The target is a toxin of the PemK/MazF family, part of a type II toxin-antitoxin system from Bacillota. The site lies across several strands and the helices and loops beside them, and mixes hydrophobic side chains with lysines and arginines.

Target sequence: MNSKNSSTRAKLDQDRRQAKHADFFFADFIVSSQMTRKSPVFIIGDSDEQDVVVCKCTSHPARNEYDIKVELKKTTSVRTNKIYTISRDQLLFKIPQTANQEEYKKIMEMLAKALHM

The starting design is a helical minibinder of 73 residues: NGEGEEEEKEEEKEELEDFEVHLDAFIESLLKIFKKEGDPNAKVAGALLDIVRQGKLSKKDKDYTLKKIMALQ

Predicted starting complex, target first:
């Protein structure tokens, strides 16, 4: 693996194609034909070449038990009951921080609960 | 609260703060790589990082800054 890749486009394209379960990205959400919103997302589904399934994230204080705190550059809640399928092209750039083992376990527990699994 | 409009307004405020934090970190990581490799894009990335850190960019200007960074070769 070459950590010295200086091409921004190549790095971003590789990150998008390789986006996988438990990665964090900053993503662009299309709200309407004229409006988008940007927020961090936590990737939960990565089985498709074109799309990913994500949970939205927020730095707003946790509102309920489904908001699971993770320590990114800014304290962030993964909203395990706010689930979306988005195109990999909507992933803007990868956030290199990850959930630690305890945070990940909590995210997956609450995601399963939110989905009645 | 179940209304998407109220949630979107809260997210918009946090979106700008979160975007700036993560954009800053992203540009900084690219700048370190460009400097290490002697890439002339280091000058552009440095200038963009300075602009982001001055904290006066509108949402439109922050989007434009991201576009400029993503277009670097």
């Amino acid at each position: 693996m070459n950590s010295k890749n200086s091409s921004t486009r190549a790095k971003l394209d590789q990150d998008r194609r390789q986006a996988k379960h438990a990665d964090f990205f900053f993503a662009d959400f299309i709200v309407s034909s004229q409006m988008t919103r940007k927020s961090p997302v936590f990737i939960i589904g990565d089985s498709d070449e074109q799309d990913v399934v994500v949970c939205k994230c927020t730095s707003h204080p946790a509102r309920n038990e489904y908001d699971i705190k993770v320590e990114l550059k800014k304290t962030t809640s993964v909203r395990t009951n706010k689930i979306y399928t988005i195109s990999r092209d909507q992933l803007l750039f990868k956030i290199p921080q990850t959930a630690n083992q305890e945070e990940y376990k909590k995210i997956m527990e609450m995601l399963a609960k939110a989905l009645h699994m | 609260n179940g209304e998407g409009e109220e949630e979107e307004k809260e997210e918009e405020k946090e979106e700008l703060e979160d975007f700036e934090v993560h954009l800053d970190a992203f540009i900084e990581s690219l700048l370190k790589i460009f400097k290490k490799e002697g890439d002339p894009n280091a000058k552009v990335a440095g200038a963009l990082l300075d602009i982001v850190r001055q904290g006066k960019l509108s949402k439109k200007d922050k989007d434009y800054t991201l576009k400029k960074i993503m277009a670097l070769q």

All structures and all changes in binding described here come from computation, not from experiment. Each step makes one edit to the current lead, the best design up to that point, and is compared with it.

## Step 1: Leu23Lys

What happens when Leu23, in the binder's first helix, becomes lysine? Predicted affinity falls sharply, and the starting design remains the current lead. The leucine only grazes the target's Phe93. The lysine variant cannot be placed on the target with confidence, so its contacts are unknown, but a charge may be poorly tolerated beside that aromatic ring.

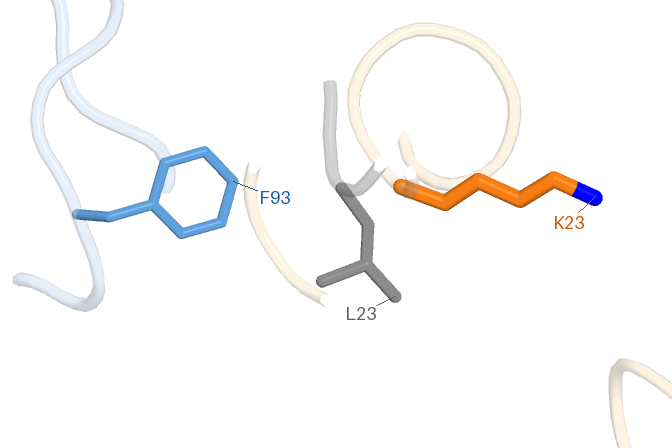
Leu23Lys is shown with the old side chain in gray, the new one in orange and the target's Phe93 in blue. Each close-up shows one of several predicted models, with close polar atoms joined by dashes; the description keeps to bonds found in a majority of the models.

## Step 2: Lys59Leu

How does leucine fare in place of Lys59, in the binder's third helix? It is predicted to be highly beneficial, and this variant becomes the current lead. The lysine sits close to the target's Lys38, another positive charge. Leucine makes no lasting contact with the target, so the gain probably comes from removing the repulsion.

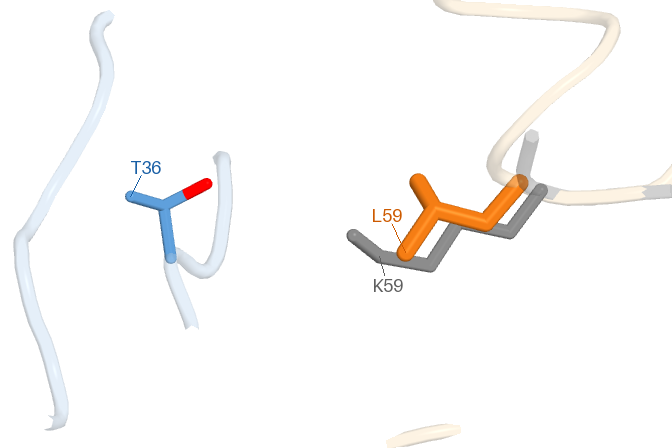
Lys59Leu is shown with the target's Thr36.

## Step 3: Ile33Glu

What does a glutamate do in place of Ile33, in the binder's first helix? The edit is predicted to be harmful and is not kept. Isoleucine has no regular partner on the target, whereas glutamate forms a salt bridge with the target's Lys11. However, the binder shifts, and its Leu72 and Gln73 lose contact with the target's Ser6. The new ion pair may be worth less than the rearrangement costs.

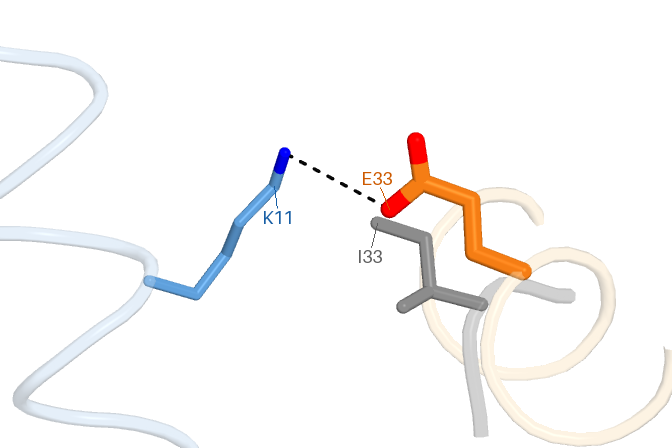
Ile33Glu is shown with the target's Lys11, the old binder overlaid on the new pose.

## Step 4: Glu7His

And if Glu7, early in the binder's first helix, becomes histidine? Predicted affinity drops steeply, so the glutamate stays. Its salt bridge with the target's Arg63 disappears, histidine finds no stable contact, and the binder moves. A mostly uncharged ring is presumably a poor substitute for a carboxylate facing arginine.

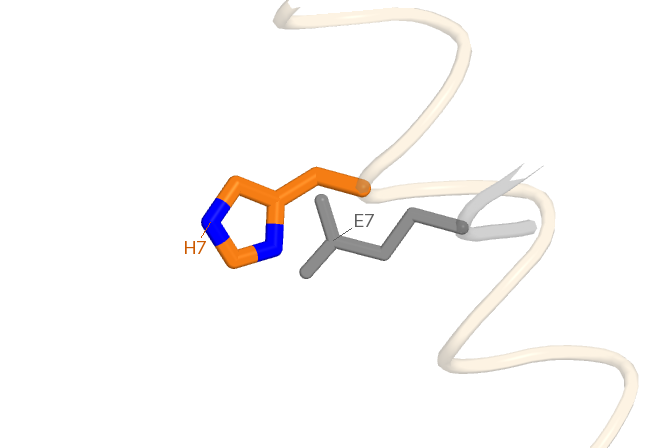
Glu7His is shown with the old binder laid onto the new pose and no target residue near enough to draw.

## Step 5: Asp61Met

What follows from replacing Asp61, in the binder's third helix, with methionine? Predicted affinity rises, and the edit joins Lys59Leu in the current lead. Aspartate makes no consistent contact, while methionine lies against the target's Lys38, plausibly using the hydrocarbon stretch of that side chain. The binder also shifts, bringing its Phe19 and Leu23 against the target's Phe93, though its Asp63 gives up a salt bridge with the target's Lys38. The added nonpolar packing seems to outweigh the losses.

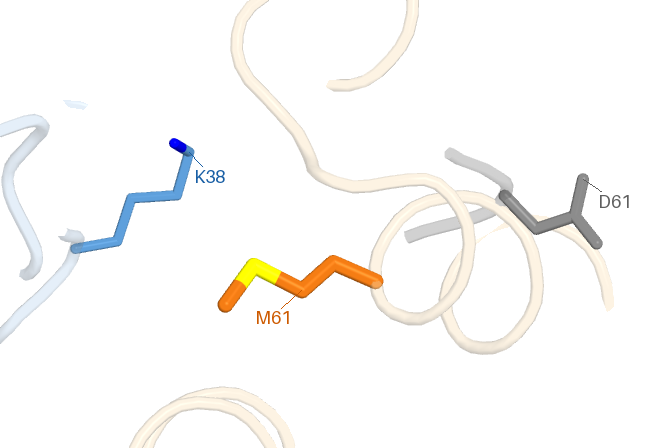
Asp61Met is shown with the target's Lys38, the old binder superimposed on the new pose.

## Step 6: Leu57Ala

Does it matter if Leu57, in a binder loop, is trimmed to alanine? The edit is predicted to be neutral, and the current lead is unchanged. Leucine just brushes the target's Lys38 and Leu92, and alanine still brushes the former. Such glancing contacts probably contribute little.

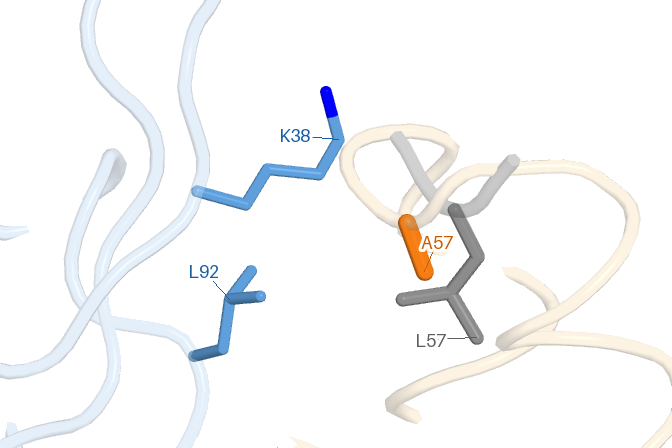
Leu57Ala is shown with the target's Lys38 and Leu92.

## Step 7: Phe26Gln

How does the design respond when the binder's Phe26, in the first helix, becomes glutamine? The edit is predicted to be strongly deleterious and is dropped. Phenylalanine rests against the target's Leu12 and Phe93. With glutamine the binder adopts a different pose, in which the new side chain touches the target's Phe93 and Ile95 and hydrogen-bonds to its Gln97 and the backbone of its Leu72. These bonds apparently do not make up for losing the ring and the original fit.

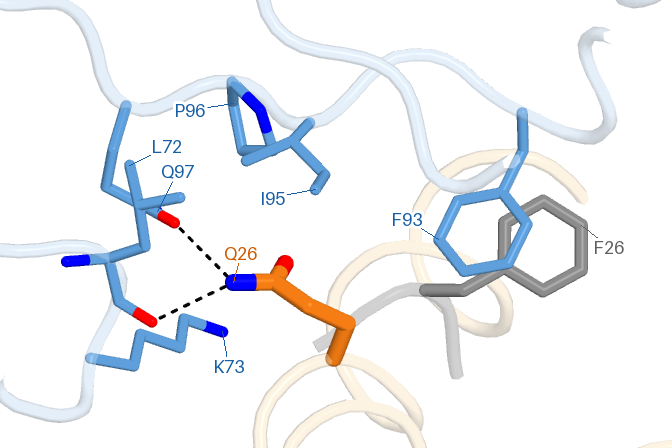
Phe26Gln is shown with target residues including Leu72, Phe93, Ile95 and Gln97, the old binder overlaid on the new pose.

## Step 8: Gln54Asp

What is the effect of aspartate in place of Gln54, in the binder's second helix? It is predicted to be helpful and is carried forward in the current lead. Glutamine scarcely reaches the target's Arg16 and Leu92. Aspartate forms a salt bridge with that arginine and also meets the target's Leu12. The charge pairing is the likely source of the gain, which comes even though the binder's Lys56 now lies near the same arginine.

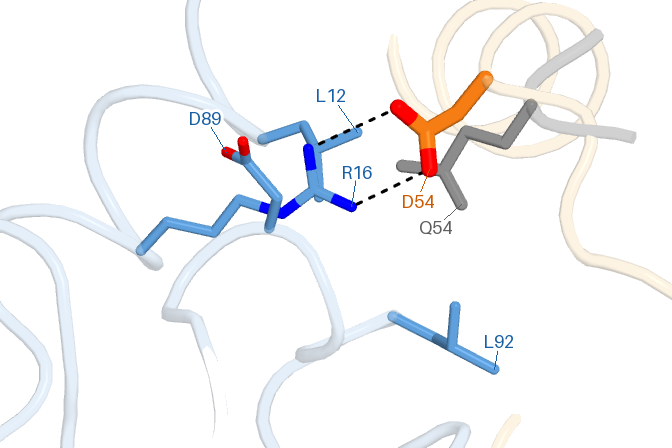
Gln54Asp is shown with the target's Leu12, Arg16, Asp89 and Leu92.

## Step 9: His22Tyr

What if His22, in the binder's first helix, becomes tyrosine? Predicted affinity falls a long way, and histidine is retained. It nestles among the target's Phe26, Leu72, Phe93 and Ile95. Tyrosine keeps only the first of these as the binder shifts, instead touching the target's Pro40, Ser59 and Lys74 and hydrogen-bonding to its Thr76. The larger ring may not fit where histidine does.

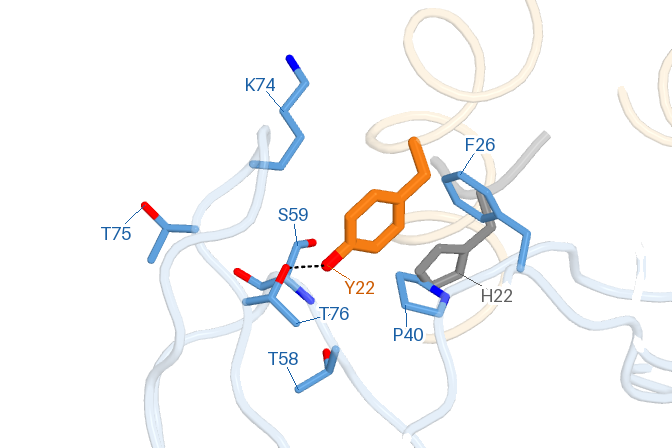
His22Tyr is shown with target residues including Phe26, Pro40, Ser59, Lys74 and Thr76, the old binder laid onto the new pose.

## Step 10: His22Phe

How does phenylalanine, which lacks tyrosine's hydroxyl, do in place of the binder's His22? It is predicted to be very harmful too, and is set aside. The binder docks differently, with the ring against the target's Phe26, Pro40, Cys57, Thr58, Ser59 and Thr76. Both replacements abandon the target's Leu72, Phe93 and Ile95, which suggests that histidine's compact size or its ring nitrogens matter here.

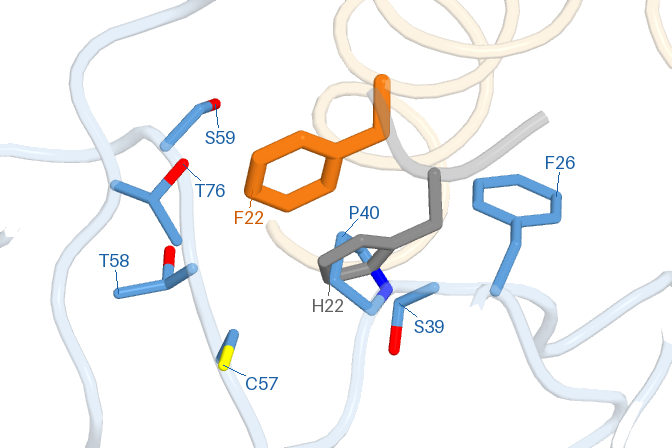
His22Phe is shown with target residues including Phe26, Pro40, Cys57 and Thr76, the old binder superimposed on the new pose.

## Step 11: Met61Val

What comes of exchanging Met61, in the binder's third helix, for valine? A large loss of affinity is predicted, so the current lead keeps methionine. Valine does not maintain methionine's contact with the target's Lys38 and finds no other. Since the short aspartate also lacks that contact, the position seems to need reach, which hydrophobicity alone does not supply.

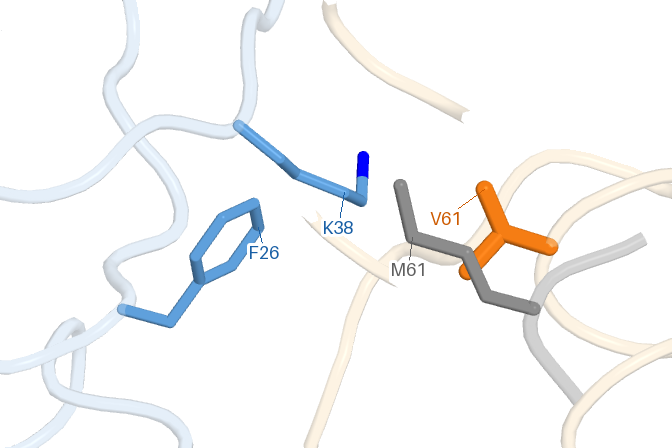
Met61Val is shown with the target's Phe26 and Lys38.

## Step 12: Leu30Tyr

Where does changing Leu30 to tyrosine, in the binder's first helix, leave the design? Predicted affinity stays about level, and the edit is not adopted. Both side chains lean on the target's Lys11, and tyrosine adds packing with its Leu12 and a hydrogen bond to its Asp15. Meanwhile the binder's Ala47 and Asp54 lose their packing on that same target helix, so gains and losses may cancel.

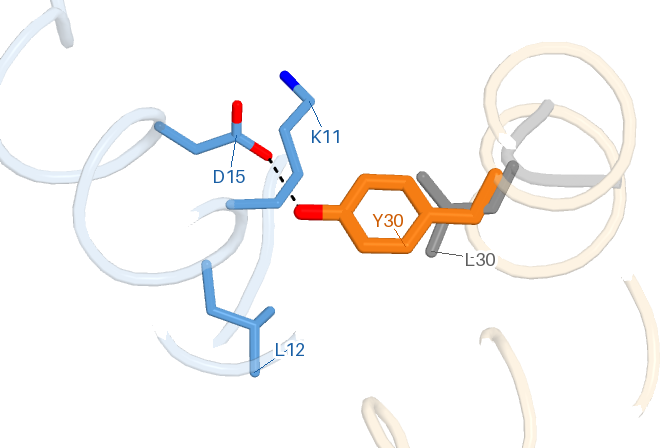
Leu30Tyr is shown with the target's Lys11, Leu12 and Asp15.

## Step 13: Ser29Phe

What about phenylalanine for Ser29, also in the binder's first helix? The edit is predicted to be deleterious, and serine stays. Either residue contacts the target's Pro96, so the large ring gains no new partner. Contacts elsewhere are both made and broken, hinting that the bulk disturbs the surrounding fit.

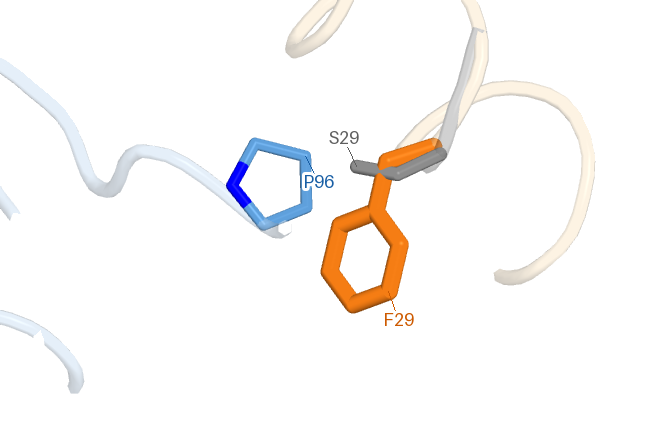
Ser29Phe is shown with the target's Pro96.

## Step 14: Phe26Gln with Asp54

How does the binder's Phe26Gln edit behave now that the current lead carries Asp54? Predicted affinity again falls, though less steeply than before, and the edit is rejected. In this background both side chains touch the target's Phe93, and the pose holds. A polar amide is probably a poorer partner for that ring than another aromatic ring is.

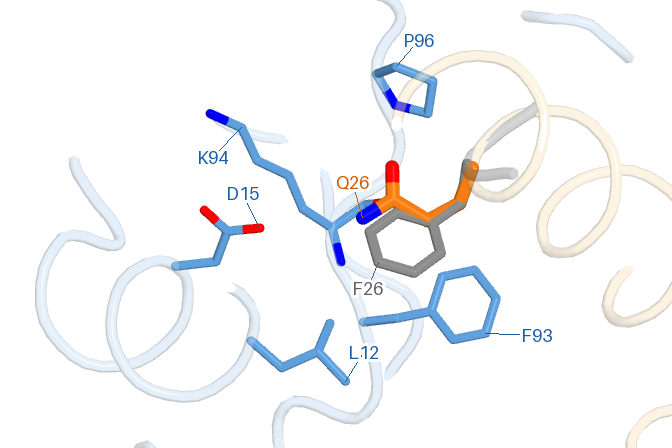
Phe26Gln is shown with the target's Leu12, Asp15, Phe93, Lys94 and Pro96.

## Step 15: Leu23His

What does histidine do in place of Leu23, in the binder's first helix? It is predicted to be harmless but brings no gain, so leucine remains. Each sits against the target's Phe93. Histidine is mostly uncharged, which fits the idea that charge is the trouble with lysine here, although that edit is made in a different background.

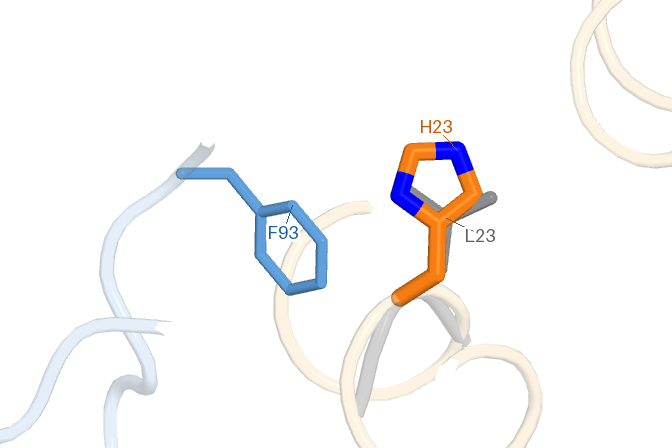
Leu23His is shown with the target's Phe93.

## Step 16: Lys43Ile

What happens when Lys43, in the binder's second helix, becomes isoleucine? The edit is predicted to be harmful, and the current lead stands. Neither residue holds a contact with the target. The binder's Ala47 and Asp54 lose some packing, but they also do so with the neutral Leu30Tyr, so the contacts leave this result unexplained.

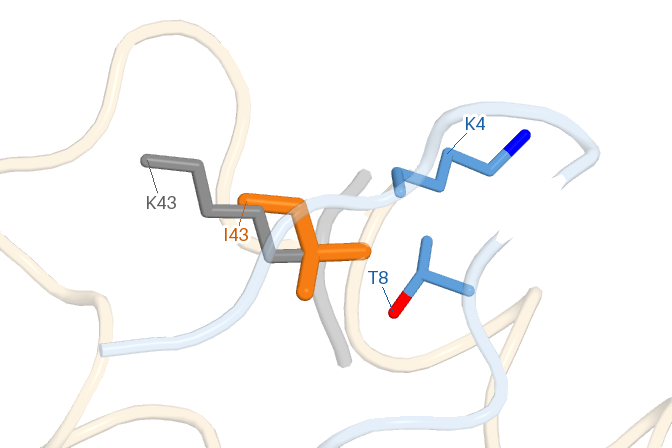
Lys43Ile is shown with the target's Lys4 and Thr8.

## The resulting design

The best design overall combines Gln54Asp, Lys59Leu and Asp61Met. Its predicted affinity is far above that of the start, and its interface is modelled with confidence.

Its sequence is: NGEGEEEEKEEEKEELEDFEVHLDAFIESLLKIFKKEGDPNAKVAGALLDIVRDGKLSLKMKDYTLKKIMALQ

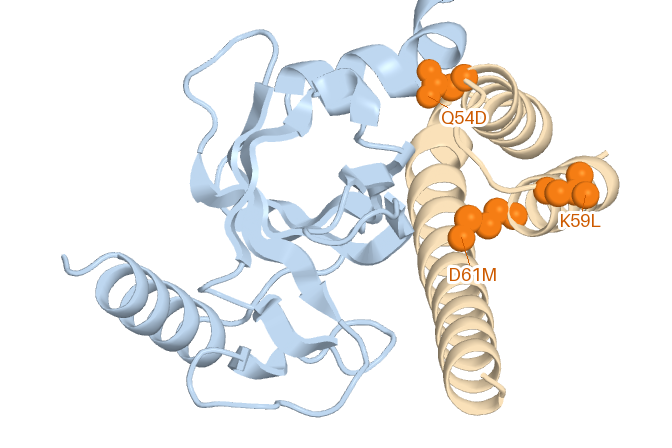
The whole final complex is shown with the target in pale blue, the binder in pale orange and the side chains that differ from the start as orange spheres.

## What this target wants

The predictions favor a binder whose first helix covers the target's hydrophobic patch around Phe26 and Phe93. On the binder, that means Phe19, histidine at 22, an uncharged residue such as leucine or histidine at 23, and phenylalanine at 26. Around this core they favor acids facing the target's basic residues: the binder's Glu11 pairs with the target's Arg37, Glu17 and Asp18 with the target's Lys74, and Asp54 with the target's Arg16. The binder's Glu7 is also worth keeping. Near the target's Lys38, they favor an uncharged residue at binder position 59 and a long nonpolar one at 61.

On the binder, the predictions argue against lysine at 23 or 59, larger rings at 22, glutamine at 26, a bulky ring at 29, short side chains at 61 and isoleucine at 43. They also caution against a new salt bridge or hydrogen bond that comes with moving the binder off its existing contacts, as with glutamate at 33.